Researcher: The site on this CUB domain of human cubilin mixes exposed strand backbone and nonpolar side chains with threonines, histidines and charged loops. A binder has to cover the greasy parts without leaving polar groups buried and unpaired.

The target is: CGGIFHSDNGTIRSPHWPQNFPENSRCSWTAITHKSKHLEISFDNNFLIPSGDGQCQNSFVKVWAGTEEVDKALLATGCGNVAPGPVITPSNTFTAVFQSQEAPAQGFSASFVSR

The starting minibinder, 94 residues long, is: SPSYTNLSIAELRAKYEELKAKGLTITVEANGIADYGLHASDNSPEMIKLMKGIAAQINKYVFADDEDLSDEEIDKKMKELFKLLGLDVVPAKN

Folding the sequences together gives this model.
Amino acid sequence: CGGIFHSDNGTIRSPHWPQNFPENSRCSWTAITHKSKHLEISFDNNFLIPSGDGQCQNSFVKVWAGTEEVDKALLATGCGNVAPGPVITPSNTFTAVFQSQEAPAQGFSASFVSR
Amino acid sequence: SPSYTNLSIAELRAKYEELKAKGLTITVEANGIADYGLHASDNSPEMIKLMKGIAAQINKYVFADDEDLSDEEIDKKMKELFKLLGLDVVPAKN
Repeated sequence: CGGIFHSDNGTIRSPHWPQNFPENSRCSWTAITHKSKHLEISFDNNFLIPSGDGQCQNSFVKVWAGTEEVDKALLATGCGNVAPGPVITPSNTFTAVFQSQEAPAQGFSASFVSR
Repeated sequence: SPSYTNLSIAELRAKYEELKAKGLTITVEANGIADYGLHASDNSPEMIKLMKGIAAQINKYVFADDEDLSDEEIDKKMKELFKLLGLDVVPAKN
């Protein structure tokens, strides 16, 4: 799972989606489009990333602007059974990470488009 | 470990050669003009660092100080970068 994409559209998803992802999963995606455009990310409503603390600390999907996983660039965080809302990047790049340290479940699927 | 986002193209290639010696690879799928997917053989911490360094170089090398590039110009720069990094390019599936 994971990769780097220079593309106008694509899909990122937990391993085996819509089946359960394996224990101790970690995936990283970076999408890059034309310098003058941005990316719009939409999550499928079929979403389940169990988190024991409900605060998405150890199990999550997160999206950052750019290539660095720094707090000031964080655009979205999701765990539990409610998918994040649509994400619109301020620039031509996002990085997403899926991590699970709790029970396997269906996970997530998200599509991105360049605009 | 330090981030690879500040490594030169040559330094990133050297890191990739180390991983290749261990049987770990990156494949570039060419999906069309200026349309590429890079996929790692695993998600080990060192491979993830390398992939993030490569992503930073795509932005830096392809979109340096250039204004508006055509898709053909972007594609040419992407191919040049992949060659400099020693990445194998394969045709897209289907």

How do they meet?

Modeller: The binder's second strand pairs with the target backbone at I4 and H6, while its second helix lies across target I4 and I32. These structures and all changes in binding are computed, not measured. Each trial makes replacements in the parent, the best design so far.

Researcher: Binder M51 rests against target G3 and I4. How does M to W at position 51 alter recognition?

Modeller: Predicted recognition worsens greatly. No reliable binding arrangement emerges, perhaps because the rigid indole cannot fit where flexible methionine does.

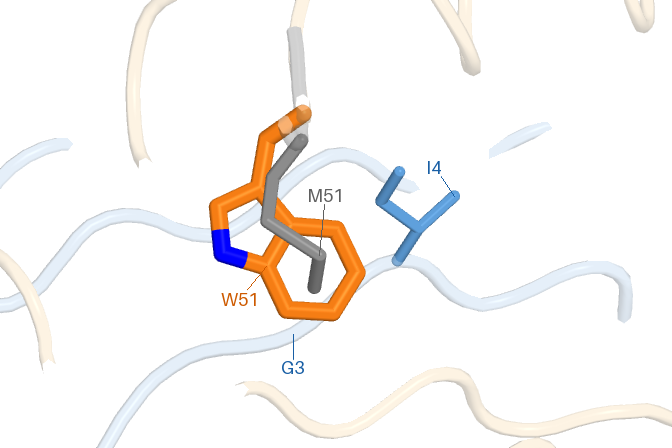
M to W at position 51 beside target G3 and I4, with the old side chain gray, the new one orange and target residues blue. The close-ups each come from a single predicted structure, whose polar contacts are dashed; a bond that most other predictions lack is treated as absent in the text.

Researcher: Binder A55 touches target I4, while binder E67 has no steady partner. Does A to L at position 55, with E to D at position 67, improve or worsen binding?

Modeller: It worsens predicted binding sharply. L55 reaches target I4, T30, I32 and T67, and D67 forms a salt bridge with target K35. However, binder L38 and I54 lose target I4, and binder I58 loses target I32. Leucine may prop the helix away, though the replacements are not separated.

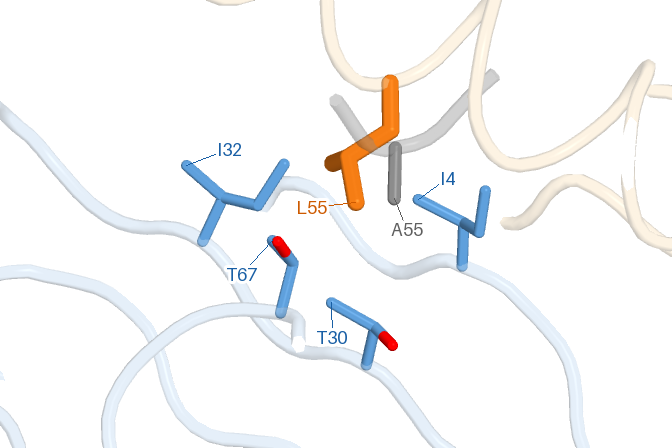
A to L at position 55, with target I4, T30, I32 and T67.

Researcher: Binder Y36 pairs backbones with target H6, and binder I58 contacts target I32. How would Y to E at position 36 and I to A at position 58 change the interaction?

Modeller: They are expected to weaken it greatly. The binder's placement becomes uncertain. Alanine may leave a cavity, and glutamate may support the strand poorly.

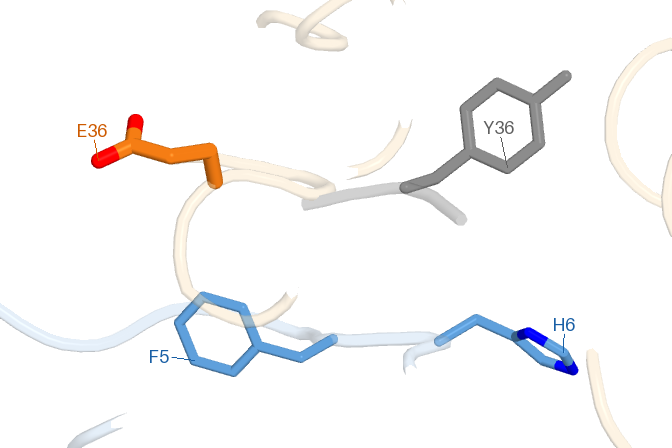
Y to E at position 36, overlaid on the parent's pose, with target F5 and H6.

Researcher: Binder L38 pairs with and leans on target I4, and binder H39 meets target F5. Should L to W at position 38, with H to S at position 39, bind worse than the parent?

Modeller: Yes, far worse in the prediction, with no dependable complex. Tryptophan could crowd the strand, serine could leave target F5 uncovered, or both.

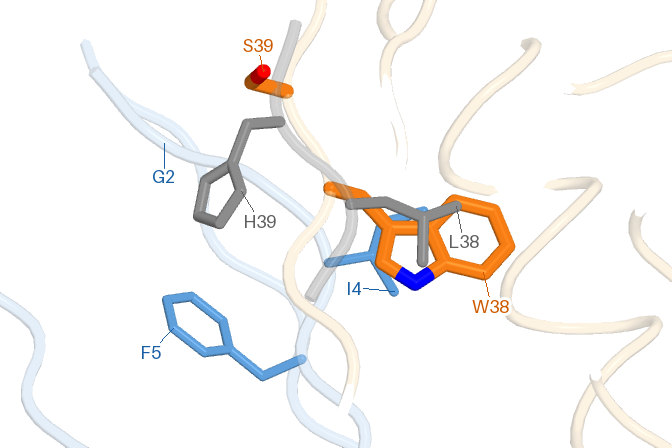
L to W at position 38 and H to S at position 39, with target G2, I4 and F5.

Researcher: In the binder's loops, A34 makes a backbone hydrogen bond to target H6, and D66 grazes target K35. Give me a call on A to L at position 34 plus D to R at position 66: keep, cut or indifferent?

Modeller: Cut; modelled binding worsens. L34 only brushes target H6 and S7, and R66 has no steady partner, although binder E67 gains target S36. The lost hydrogen bond may matter, as may positive charge near target K35.

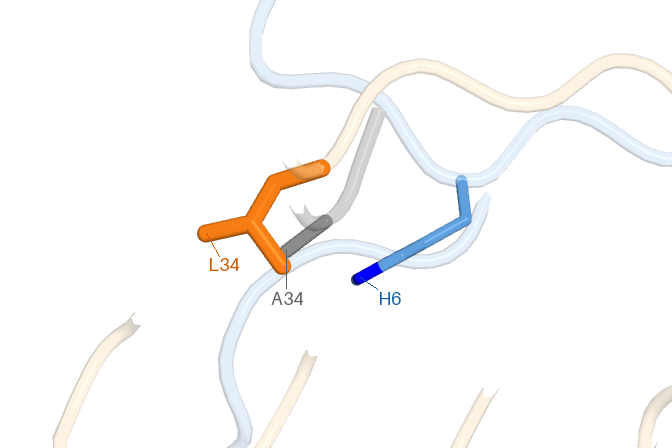
A to L at position 34, with target H6.

Researcher: Back to the binder alanine against target I4. How does A to Q at position 55 alone alter recognition?

Modeller: Computed recognition becomes much worse. Q55 retains target I4 and hydrogen-bonds to target T30, but binder N59 loses its bond to target N92, and binder F63 loses target H34 and K35. A larger residue here probably displaces contacts further along the helix.

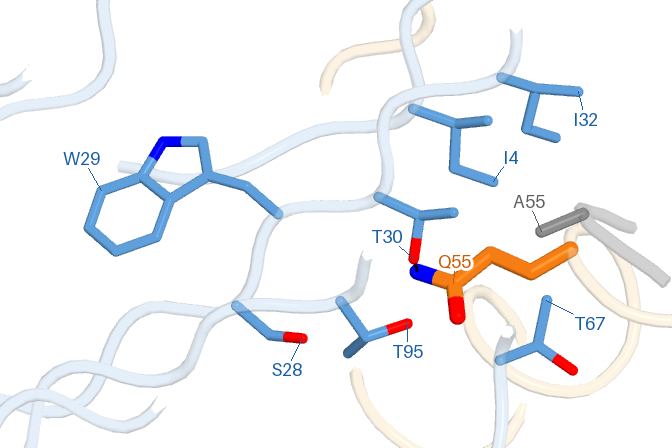
A to Q at position 55, with target residues including I4, T30 and I32.

Researcher: Binder D35 hydrogen-bonds to target S7, beside binder Y36's backbone pairing with target H6. Do D to V at position 35 and Y to M at position 36 improve or worsen binding?

Modeller: They worsen predicted binding greatly, leaving no trustworthy docking arrangement. Losing a polar bond or an aromatic ring might unsettle this strand, but neither can be singled out.

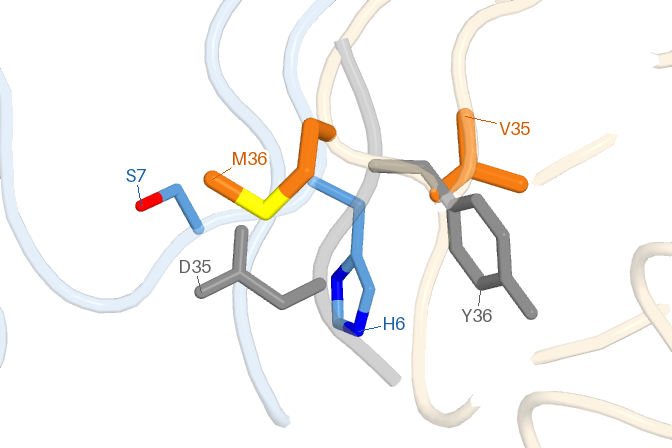
D to V at position 35 and Y to M at position 36, with target H6 and S7.

Researcher: M78, in the binder's third helix, lies against target H6. How would M to K at position 78 change the interaction?

Modeller: It would weaken the modelled interaction severely. No convincing pose remains, plausibly because a charge is costly where methionine offers nonpolar cover.

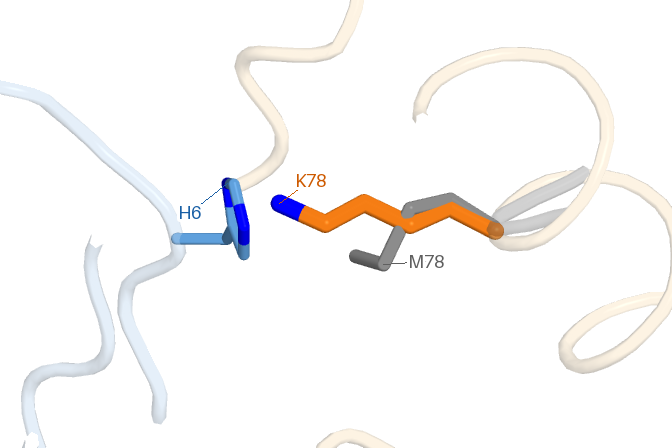
M to K at position 78, overlaid on the parent's pose, with target H6.

Researcher: Binder A55 contacts target I4, while its neighbour A56 makes no lasting contact. Should A to L at position 55, with A to G at position 56, bind worse than the parent?

Modeller: Yes, it is predicted to bind far worse, and its placement is unresolved. Glycine may loosen the helix, while crowding at position 55 would fit every enlargement tried there.

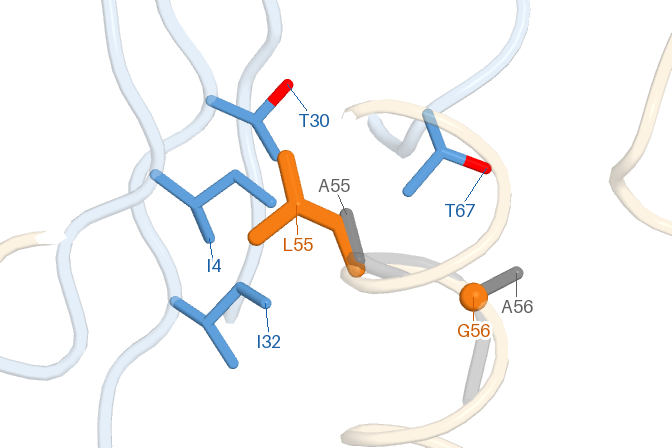
A to L at position 55 and A to G at position 56, overlaid on the parent's pose, with target I4, T30, I32 and T67.

Researcher: Binder T5 skims target E68, and binder L38 meets target I4 through backbone and side chain. What is your call on T to E at position 5 with L to I at position 38?

Modeller: Keep; predicted binding improves, and this becomes the parent. I38 preserves leucine's contacts. E5 hydrogen-bonds to target T67 and touches target E68, despite their like charges. Binder F63 trades target K35 for I32, and binder D68 bonds to target S36. Isoleucine's preference for strands may help, but its contribution is not isolated.

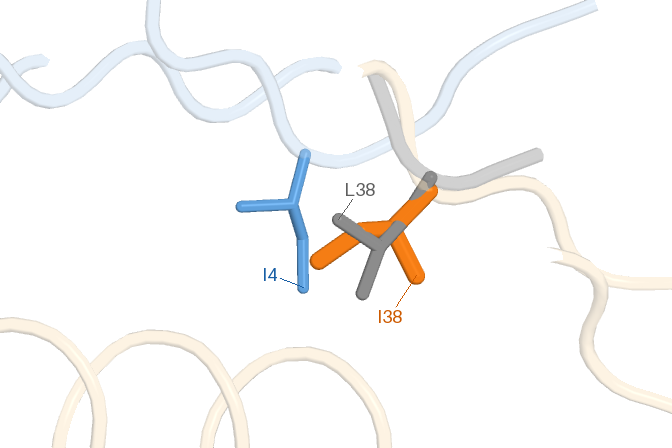
L to I at position 38, with target I4.

Researcher: Binder D35 touches and hydrogen-bonds to target S7. How does D to N at position 35 alter recognition?

Modeller: Predicted recognition is essentially unchanged, so the parent stays. N35 makes only glancing contact with target H6 and S7, suggesting that neither the charge nor that bond is essential.

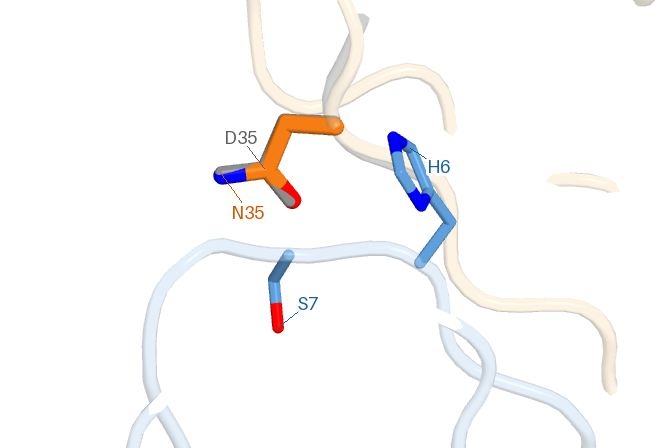
D to N at position 35, with target H6 and S7.

Researcher: Binder H39 lies against target F5 and hydrogen-bonds to the backbone of target G2. Does H to Q at position 39 improve or worsen binding?

Modeller: It worsens computed binding. Q39 scarcely reaches either residue. Histidine's ring probably combines a flat packing surface with a well-placed polar atom, which flexible glutamine does not reproduce.

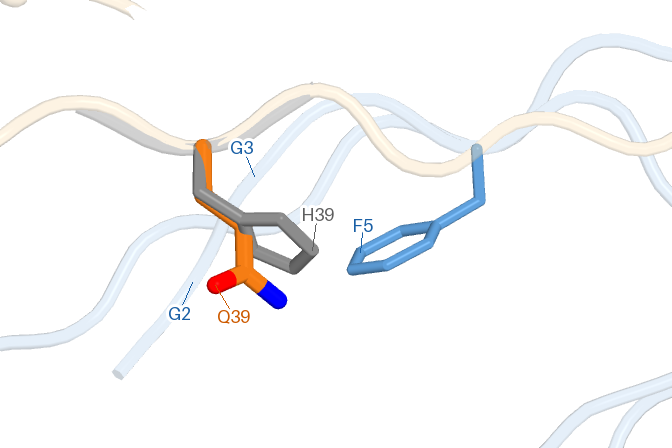
H to Q at position 39, with target G2, G3 and F5.

Researcher: Binder I38 pairs with target I4 and nestles against it. How would I to T at position 38 change the interaction?

Modeller: It is expected to weaken it. T38 keeps those contacts, and binder F63 regains target K35, so the contacts alone do not explain the loss. Smaller, polar threonine may cover target I4 less effectively.

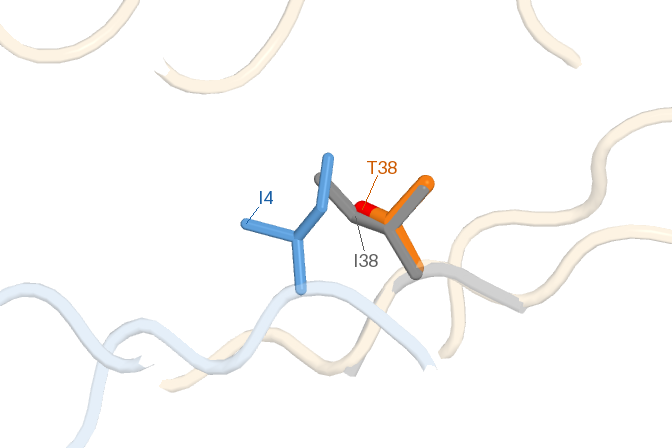
I to T at position 38, with target I4.

Researcher: Binder F63 sits among target H6, I32 and H34. Should F to Y at position 63 bind worse than the parent?

Modeller: No, it is predicted to bind better and becomes the parent. Y63 hydrogen-bonds to target H6, contacts target H34 and K35, and makes a backbone hydrogen bond to that lysine. Binder D68 loses its bond to target S36. The added hydroxyl likely supplies a polar partner while the ring continues to pack.

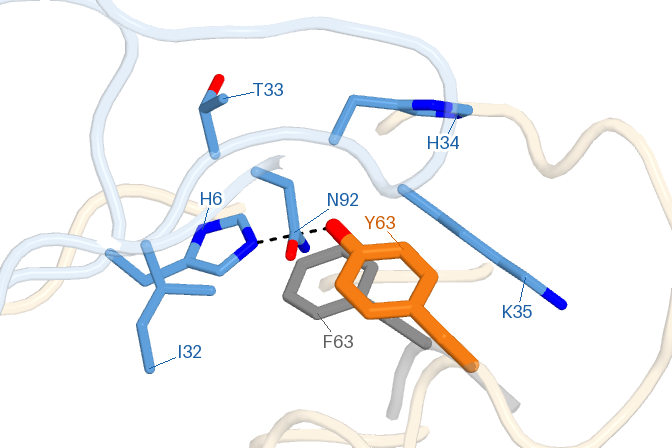
F to Y at position 63, with target residues including H6, I32, H34 and K35.

Researcher: Binder E5 bonds to target T67 close to target E68, and binder K52 forms a salt bridge with target E69. Keep, cut or indifferent on E to T at position 5 with K to R at position 52?

Modeller: Keep; modelled binding improves, and both enter the parent. T5 hydrogen-bonds to target E68. R52 retains the salt bridge and bonds to target S28, which binder I48 now touches, while binder Y63 loses its backbone bond to target K35. Reduced repulsion and arginine's reach could both contribute.

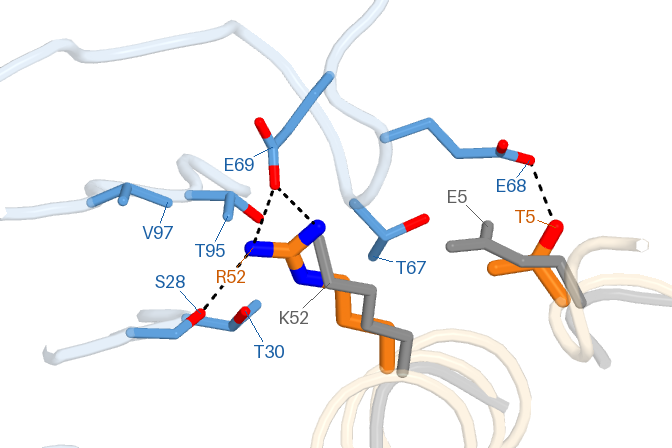
E to T at position 5 and K to R at position 52, with target residues including S28, T67, E68 and E69.

Researcher: Binder D66 only grazes target K35. How does D to G at position 66 alter recognition?

Modeller: Computed recognition stays about the same, and the parent is retained. G66 has no stable contact, but binder E67 gains a backbone hydrogen bond to target H34 and touches target K35. The loop may simply adjust.

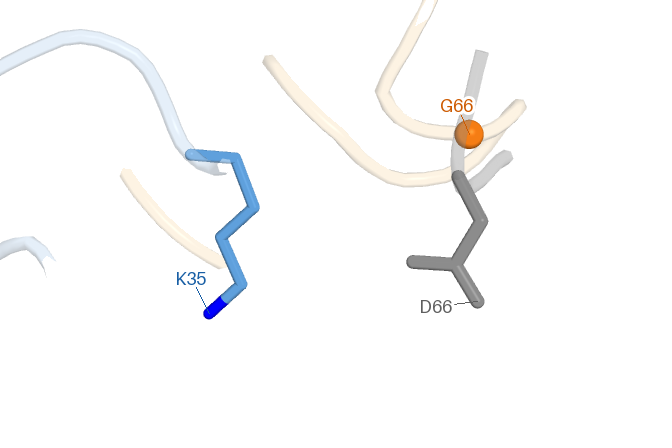
D to G at position 66, with target K35.

Researcher: Binder A34 has its backbone bond to target H6, and binder I58 covers target I32. Do A to K at position 34 and I to R at position 58 improve or worsen binding?

Modeller: They worsen predicted binding greatly, with no reliable complex. Arginine may force charge onto a nonpolar patch, though the lysine could also contribute.

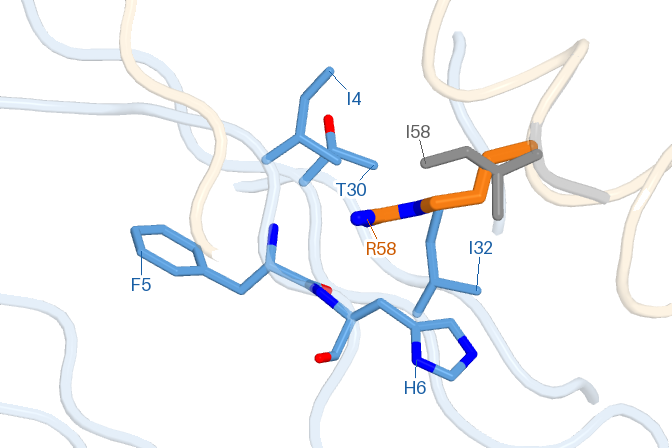
I to R at position 58, overlaid on the parent's pose, with target I4, F5, H6, T30 and I32.

Researcher: Which design comes out best overall?

Modeller: The parent carrying I38, R52 and Y63, with position 5 back at threonine. It is predicted to bind far better than the start, with a confidently modelled interface.

Its sequence is: SPSYTNLSIAELRAKYEELKAKGLTITVEANGIADYGIHASDNSPEMIKLMRGIAAQINKYVYADDEDLSDEEIDKKMKELFKLLGLDVVPAKN

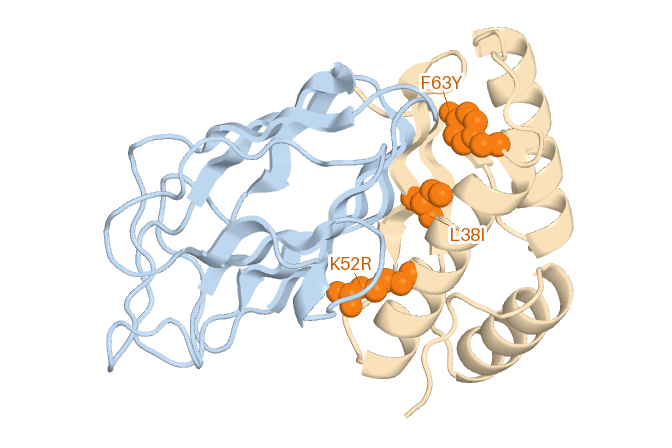
The final complex, with the target pale blue, the binder pale orange and side chains differing from the start as orange spheres.

Researcher: What does this target want from a binder?

Modeller: The predictions favor a strand pairing with target I4 and H6 through binder positions 38 and 36, with isoleucine at 38 and histidine at 39. Alongside it, they favor nonpolar cover from binder M51, I54, I58 and M78, with a small alanine at 55. Around that core, they favor polar partners: binder Y63 for target H6, binder N59 for target N92 and T93, and binder T5 and R52, supported as a pair, for target E68 and E69.

Binder positions 35 and 66 appear to tolerate asparagine and glycine, respectively. The predictions argue against added bulk at binder 51 or 55, threonine at 38, glutamine at 39 and lysine at 78. Paired replacements also caution against tryptophan at 38, replacing Y36, and shrinking or charging I58.